Nanobody variants against an alphaproteobacterial copper resistance protein

The target is a copper resistance protein from Alphaproteobacteria, or possibly one domain of it: MKTQIRSIALGAVAALVLSTTAFAGPGGAGHGHGDETAYGKPGDPKKPARIVQVSMTERDGKMLFIPDRVEVRRGEQVRFQLRNNGELDHELVVATLAENLKHAVEMQKNPDMEHDDPNAKRLAPKKTGEILWQFTKAGEFDFSCLIPGHREAGMTGKVIVK

The starting binder is a nanobody (VHH): EVQLVESGGGVVQPGGSLRLSCAASGFTISDHSMYWYRQAAGIERELIASISNKGWPFYVKSVKGRFTISRDNSENTMYLQMNSLRAEDTGLYYCATDVRRSGGDPGREHWGQGTLVTVSS

This is the structural model for those sequences.
């Protein structure tokens, strides 16, 4: 008999429940009406976007995004171009800090949980990917790796929307 | 089916040593990163060490210099050598891998039963 742990199943799912009533959530709820989240909405690939390049790495006992701070204008559409330069799987999840901390707890329970959400991308070592996101609300938002232990090892950053 | 089985836990005195094993089946560890986590009572699992498919280790500060992660690809097994054990190292120890299990079935399990390490006089 193999070991059995109930997975962290609810980070994205809990966010989806919240998002479908008040704003668009992870999991493809970005259909362009009532689906806006507290941290914006999925971008429109037919519109121009500001390019922001973010690297992921492990260095000196820490896991890092480089840069770990991004400043954008309210309403701006950003294309995050992601590169995993490290030796481990990493991800970038854009949300409020509160949503990402809640999702981190859920990932502890179910680390195999798949993210096919427009605000998130997971990358194997040496792979690239992108997130296209529109920041419709001013404020301070979070981007983190929510693979268990990675955020705590330093893999977090901020988006400042003015 | 991807399975990981932890063993080698036990009761030791402070300053003692233990070697944990993580036996893998259903996949070949040689192409994958492997991880050790621990869970003390009332605390969420914390990452303590990882080892890449190329053998590069990563340690959190609380265990660096005391613990050594290693892999034996021919035995399909990962190890954690724990030296200079302290009371705060007490907990359940779990291994994990970067291999993703398919499907979103709620019955799928990522975490095993773990192996218990108790550090007490």
């Amino acid at each position: 008999m193999k070991t059995q742990i109930r997975s962290i199943a609810l980070g994205a799912v809990a966010a989806l429940v919240l998002s479908t009533t008040a704003f668009a959530g992870p999991g493809g709820a970005g259909h362009g009406h009532g689906d806006e989240t507290a941290y914006g909405k999925p971008g429109d690939p037919k519109k121009p976007a500001r390019i922001v390049q973010v690297s992921m790495t492990e260095r000196d006992g820490k896991m890092l995004f480089i840069p770990d701070r991004v400043e954008v204008r309210r309403g701006e559409q950003v294309r995050f171009q992601l590169r995993n330069n490290g030796e481990l799987d990493h991800e970038l999840v854009v949300a409020t800090l509160a949503e990402n901390l809640k999702h981190a707890v859920e990932m502890q329970k179910n680390p195999d949980m798949e993210h096919d959400d427009p605000n998130a991308k997971r990358l194997a070592p040496k792979k690239t990917g992108e997130i296209l996101w529109q920041f419709t609300k001013a404020g301070e938002f979070d981007f983190s790796c929510l693979i268990p232990g990675h955020r705590e090892a330093g893999m977090t950053g901020k988006v400042i929307v003015k | 089916e991807v399975q990981l089985v932890e063993s080698g836990g036990g009761v030791v005195q402070p300053g003692g040593s233990l070697r944990l094993s993580c036996a893998a089946s259903g996949f070949t560890i040689s192409d994958h990163s492997m991880y050790w986590y621990r869970q003390a009572a009332g605390i969420e699992r914390e990452l303590i060490a990882s080892i890449s498919n190329k053998g590069w280790p990563f340690y959190v500060k609380s265990v660096k210099g005391r613990f050594t992660i290693s892999r034996d690809n021919s035995e399909n097994t990962m190890y954690l050598q724990m030296n200079s054990l302290r009371a705060e190292d007490t907990g359940l120890y779990y291994c994990a891998t970067d291999v993703r299990r398919s499907g979103g079935d709620p019955g799928r399990e990522h975490w095993g039963q773990g192996t218990l390490v108790t550090v007490s006089s």

Numbering runs sequentially along each chain and follows no antibody scheme. Every structure and binding effect here is computed, and none is measured.

The site is built largely from target loops. The nanobody's CDR1 and CDR2 gather around target E87 and L88, with CDR2 also covering G61, K62 and M63. CDR3 faces a charged patch that includes target D89, D112 and R122. The framework takes part too: binder Y37 and L47 lie against target P148 and G149, while binder R45 and W111 hydrogen-bond to Q108, in a target helix.

The first mutant is P106V, in CDR3, where the proline has no lasting contact with the target. It comes out far behind the starting design in the prediction, and no reliable binding mode emerges. Contacts do not explain this, though proline restricts the backbone and may help hold the loop in shape.

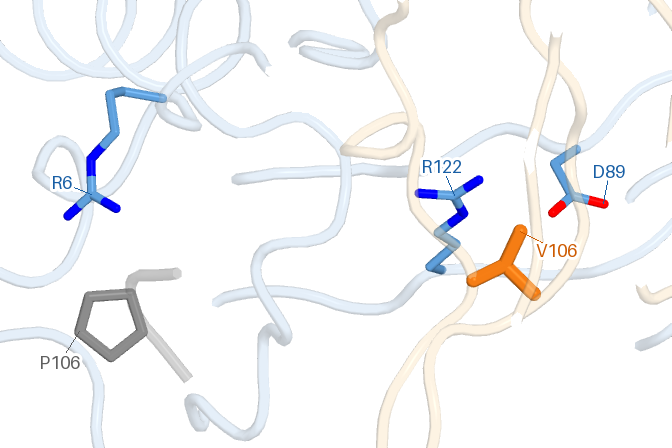
P106V, overlaid on the earlier design's pose, with the old side chain in gray, the new one in orange and target R6, D89 and R122 in blue. Throughout, dashed lines are the polar contacts of just the one model drawn; the description keeps to bonds found in a majority of the models.

R100K changes a CDR3 arginine that sits near the like charge of target R122. This mutant underperforms badly in silico and cannot be placed on the target with confidence. Lysine keeps the positive charge, so the difference may lie in arginine's longer reach or its flat, hydrogen-bonding guanidinium group.

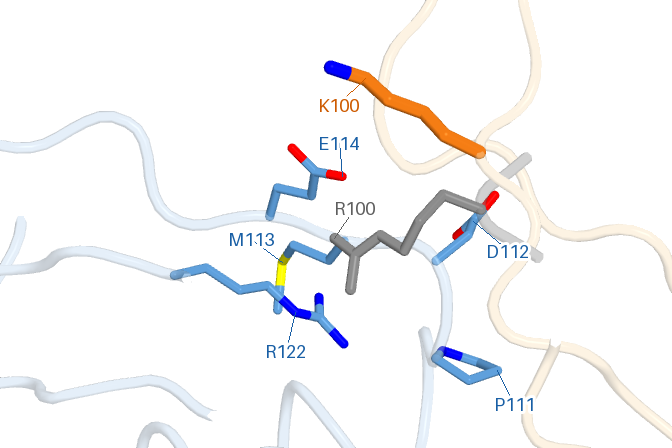
R100K beside target P111, D112, M113, E114 and R122.

In CDR2, W56Q replaces a tryptophan that rests against target E87. The mutant comes out far ahead in the prediction and becomes the running best. The glutamine still lies against E87, but the nanobody shifts, bringing binder P106 onto target L123 and A124, and binder R108 onto target P111. A smaller, polar side chain probably suits the glutamate better than a bulky indole and lets the rest of the interface settle.

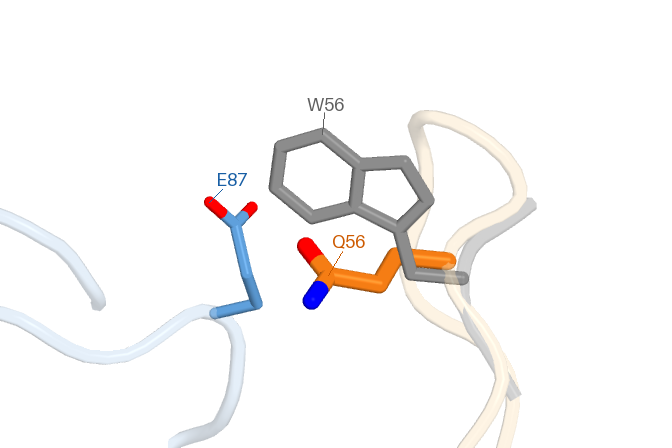
W56Q with target E87.

With Q56 in place, Y35F removes the hydroxyl from a CDR1 tyrosine that leans on target L88. The prediction puts it far behind the running best, with no convincing pose. Since the ring is unchanged, it may be that a ring here is tolerated only with a polar tip, although no hydrogen bond from that hydroxyl to the target is evident.

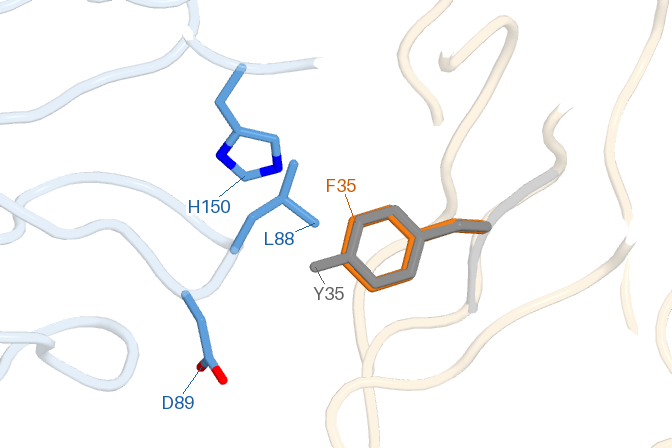
Y35F superposed on the earlier pose, with target L88, D89 and H150.

Y35A cuts the same side chain back to a methyl group, removing the ring beside target L88. It runs about level with the running best in silico and is not kept. The alanine has no steady contact, and the pose moves. Binder R101 trades its salt bridge with target E114 for one with D112, and binder H110 reaches target P111 and D112, while binder R100 loses its bridge to target D89. The ring appears dispensable, perhaps because the gains and losses cancel.

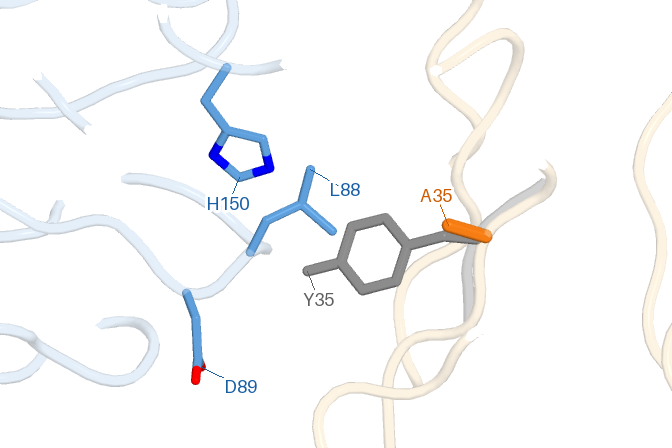
Y35A near target L88, D89 and H150.

S33T adds a methyl group to a CDR1 serine that, in the running best, only grazes target E87 and L88. The mutant underperforms by a wide margin in silico, and its placement is uncertain. Such light contacts offer little explanation, but a branched side chain might crowd its neighbors or disturb the loop.

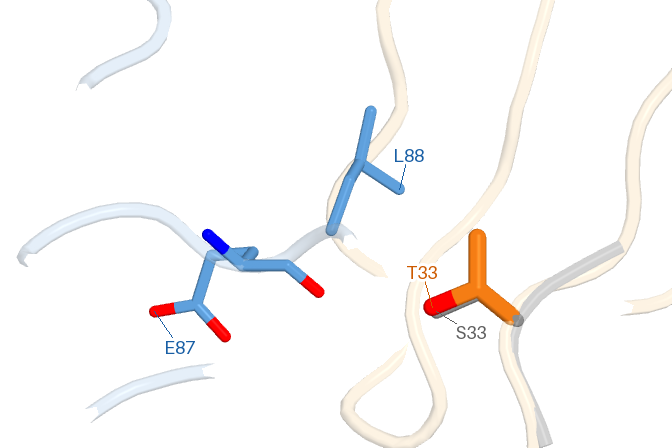
S33T laid onto the earlier pose, beside target E87 and L88.

S50W puts the largest side chain in place of a CDR2 serine that sits against target L88. It falls far behind in the prediction. No well-defined complex results, and the likeliest reading is that the space beside L88 cannot take an indole.

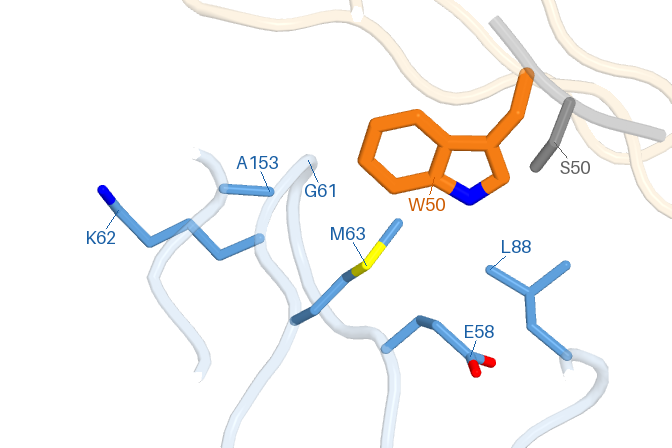
S50W among target E58, G61, K62, M63, L88 and A153.

Y35S returns to the tyrosine on target L88 with a small polar replacement. This mutant outperforms the running best in silico, so S35 is carried forward with Q56. The serine has no steady target contact of its own. In the shifted pose, binder H110 hydrogen-bonds to target D112 and binder W111 to the backbone of target Q108, although binder R100 leaves target D89 for the vicinity of R122. Serine does better than alanine, and tyrosine better than phenylalanine, while each small residue beats its aromatic counterpart. That suggests a preference for both small size and polarity, acting indirectly on how the nanobody sits.

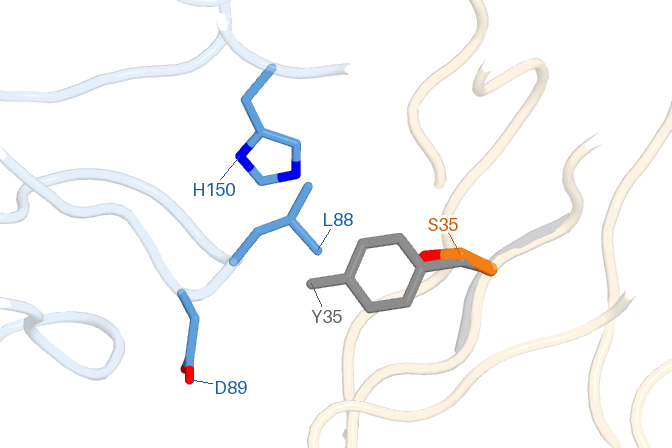
Y35S with target L88, D89 and H150.

R100V tests the CDR3 arginine in its new setting, where it forms a salt bridge with target E114 and lies against R122 despite their shared charge. The mutant comes out behind in the prediction. The pose moves and the valine holds no contact with the target. Any relief from repulsion seems to be outweighed by losing the salt bridge and the long side chain's packing.

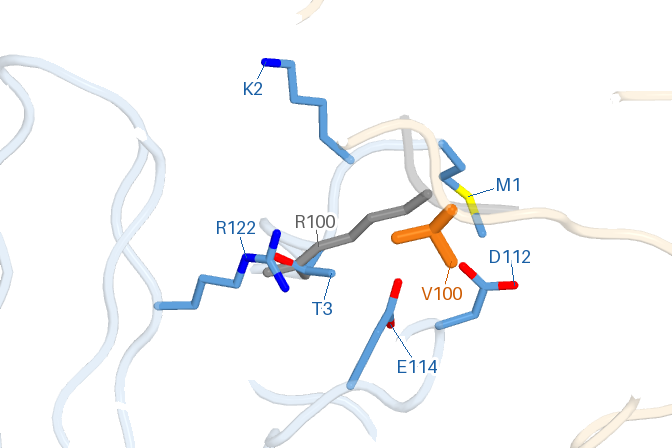
R100V with target residues including D112, E114 and R122.

F58N swaps a CDR2 phenylalanine for a small amide at the point where the ring spreads across target E58, G61, K62 and M63. In silico it underperforms severely, leaving no trustworthy pose. The glycine backbone, the methionine and the aliphatic parts of the charged side chains offer a surface suited to a flat nonpolar ring, which asparagine probably cannot cover.

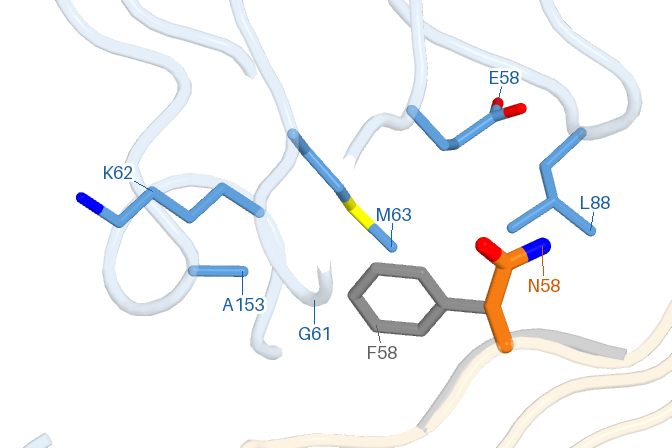
F58N overlaid on the earlier pose, with target E58, G61, K62, M63, L88 and A153.

R101F replaces a CDR3 arginine that both lies against target D112 and forms a salt bridge with it. The prediction is essentially unchanged, and the running best keeps its arginine. The phenylalanine still touches D112 in a shifted pose, with no charge pairing. This salt bridge therefore seems to add little, as is often the case when water competes for both partners.

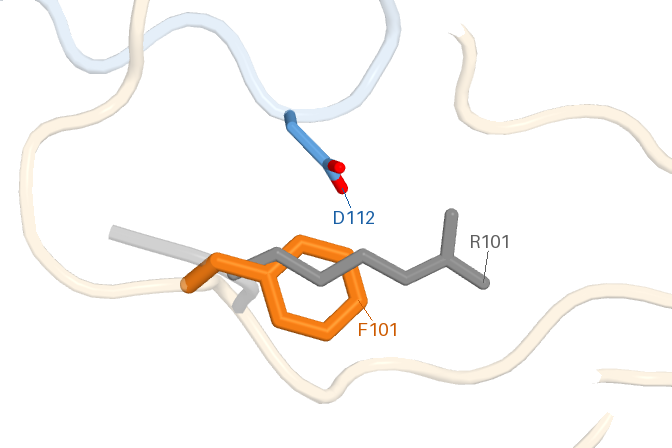
R101F next to target D112.

F58L keeps a hydrophobic side chain over target E58, G61, K62 and M63 but gives up the ring. It comes out far behind the running best in the prediction. Leucine reaches E58, G61 and M63 but misses K62, and the nanobody moves. Binder Q56 parts from target E87 and binder H110 from target D112, though binder E109 gains a salt bridge to target R122. Hydrophobicity alone appears insufficient, and the ring's breadth and flatness may help set the orientation of the whole binder.

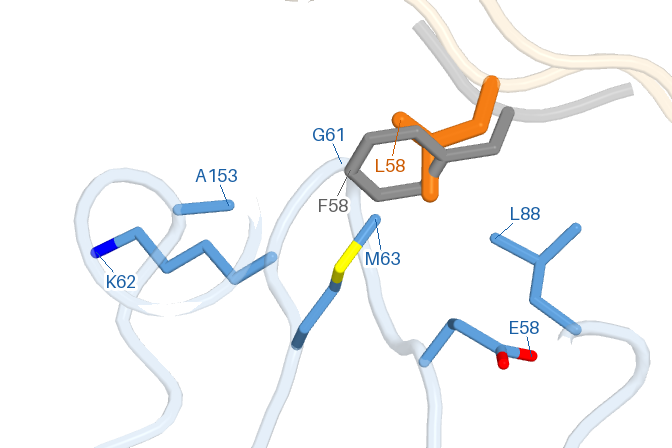
F58L against target E58, G61, K62, M63, L88 and A153.

R100Y offers a large, neutral aromatic in place of the arginine that pairs with target E114 and flanks R122. The mutant underperforms in silico. Tyrosine finds no stable partner, and the shift in pose breaks the hydrogen bond from binder H110 to target D112. Bulk apparently does not stand in for a charged group on a long, flexible arm.

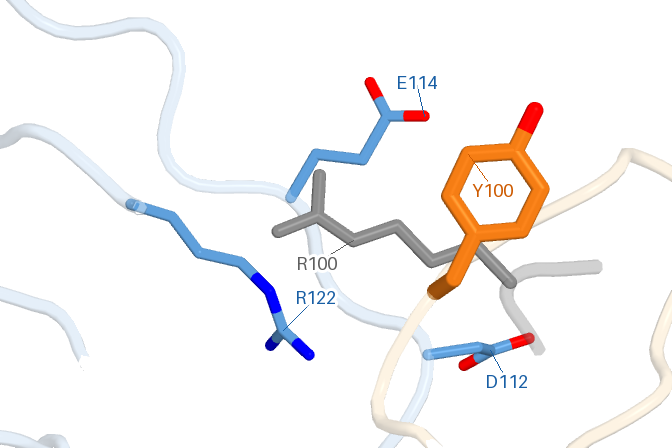
R100Y near target D112, E114 and R122.

R100D reverses the charge of that same arginine between target E114 and R122. It too ends up behind in the prediction. The aspartate makes no lasting contact, even with R122. As the pose changes, binder R101 pairs with target D89 and binder E109 with target R122, but binder H110 and W111 lose their hydrogen bonds to the target. Aspartate may be too short, and the acidic residues around R122 may disfavor it. Arginine remains ahead of every replacement tried here.

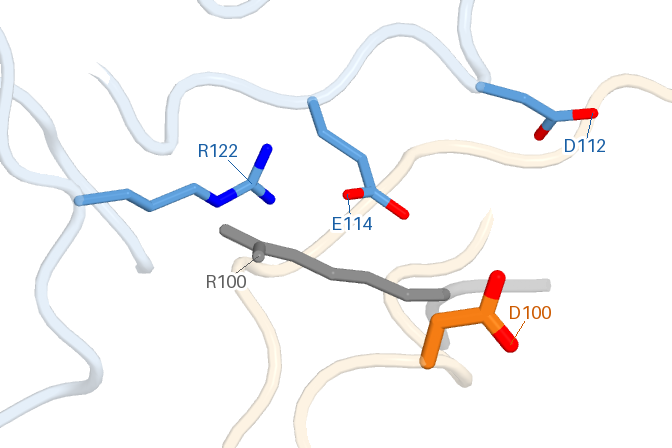
R100D with target D112, E114 and R122.

S50L places a leucine where the CDR2 serine meets target L88. The mutant underperforms heavily in silico, and no dependable pose is found. Leucine against leucine is ordinarily a good match, so this result, taken with the tryptophan, points to a lack of room, although loss of the serine hydroxyl could also matter.

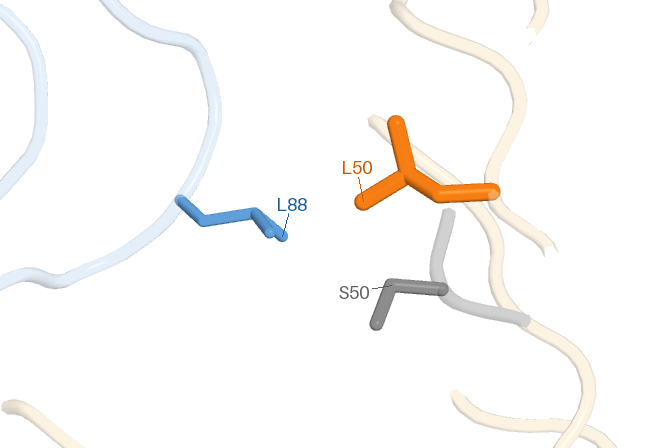
S50L beside target L88.

F58S leaves only a short polar side chain where the ring covers target E58, G61, K62 and M63. The prediction places it far behind, without a settled binding mode. This agrees with the asparagine and leucine mutants in suggesting that the patch needs a broad aromatic face.

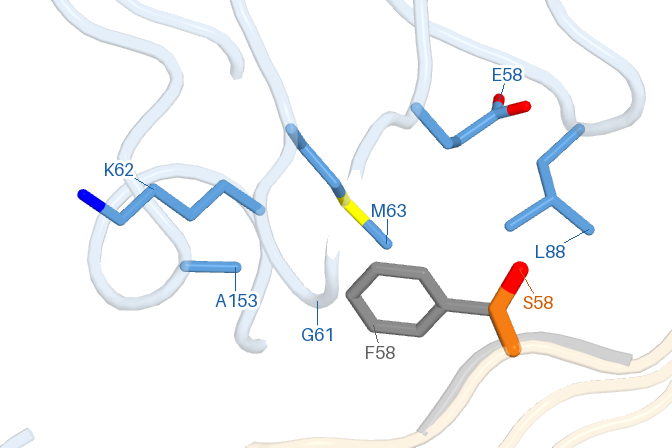
F58S superposed on the earlier pose, with target E58, G61, K62, M63, L88 and A153.

S52Y enlarges a CDR2 serine that touches target E87. It comes out far behind the running best in the prediction. The tyrosine does make contacts, hydrogen-bonding to target E58 and lying against E87 and L88, and binder S33, R45 and L47 pick up others. However, the shift separates binder Q56 from target E87 and binder H110 from target D112. The contacts alone do not account for so large a drop; the ring may wedge the nanobody into a poorer orientation.

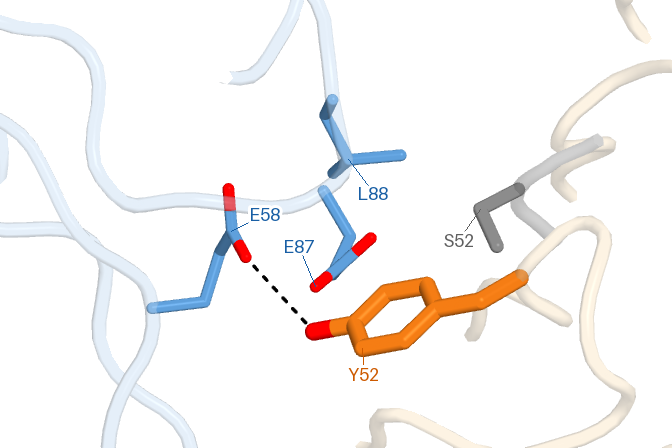
S52Y among target E58, E87 and L88.

D98I replaces a CDR3 aspartate that sits close to another negative charge, target D89. The mutant outperforms the running best in silico and takes its place. Isoleucine nestles against target D89, R122 and I147. In the adjusted pose, binder S33 hydrogen-bonds to D89, binder R100 forms a salt bridge with it and escapes the like charge of R122, and binder F58 extends to target L88. The hydrogen bonds from binder H110 and W111 are lost. Removing the carboxylate probably ends a repulsion and frees D89 for better partners while adding nonpolar packing, though this mutant cannot separate those effects.

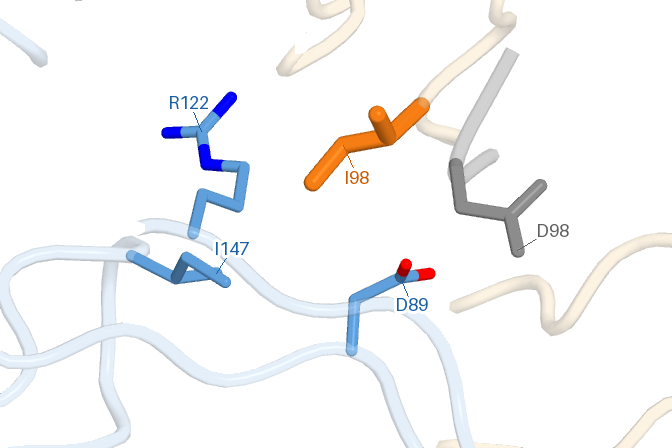
D98I with target D89, R122 and I147.

The best design of the series carries Y35S, W56Q and D98I, and comes out far ahead of the start in the prediction, with a confidently modelled interface: EVQLVESGGGVVQPGGSLRLSCAASGFTISDHSMSWYRQAAGIERELIASISNKGQPFYVKSVKGRFTISRDNSENTMYLQMNSLRAEDTGLYYCATIVRRSGGDPGREHWGQGTLVTVSS

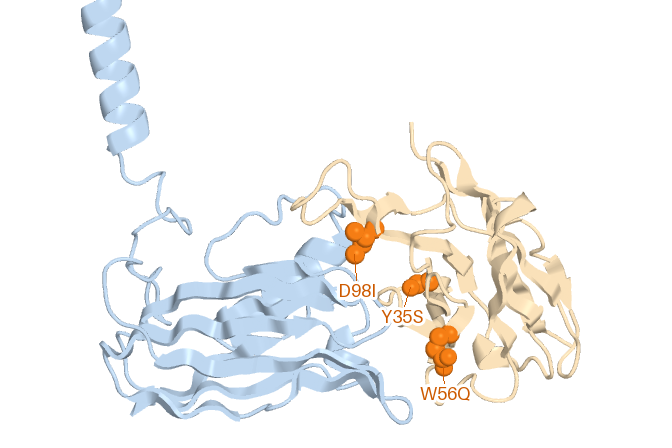
The whole final complex, with the target in pale blue, the binder in pale orange and the side chains that differ from the start as orange spheres.

For this target, the predictions favor a binder with phenylalanine at position 58, spread over target E58, G61, K62, M63 and L88. Around target E87 and L88 they favor modest, polar side chains: serine at binder positions 33, 35, 50 and 52, and glutamine at 56. In CDR3 they favor an uncharged, aliphatic residue at 98 against target D89, R122 and I147, an arginine at 100 that can pair with a nearby target carboxylate, and proline at 106. Position 101 accepts either arginine or phenylalanine.

The modelled interface also rests on positions that were not varied. Binder R108 and E109 form salt bridges with target E114 and R122, respectively. Framework residues Y37, L47 and W111 cover the surface formed by target P111, P148 and G149, and binder E44 and R45 meet target Q108.

The predictions argue against added bulk at binder positions 33, 50 and 52, phenylalanine at 35, tryptophan at 56, loss of the ring at 58, and an acidic residue at 98 facing target D89. They also advise caution with substitutions that look conservative, since R100K, Y35F and S33T each carry a large computed penalty.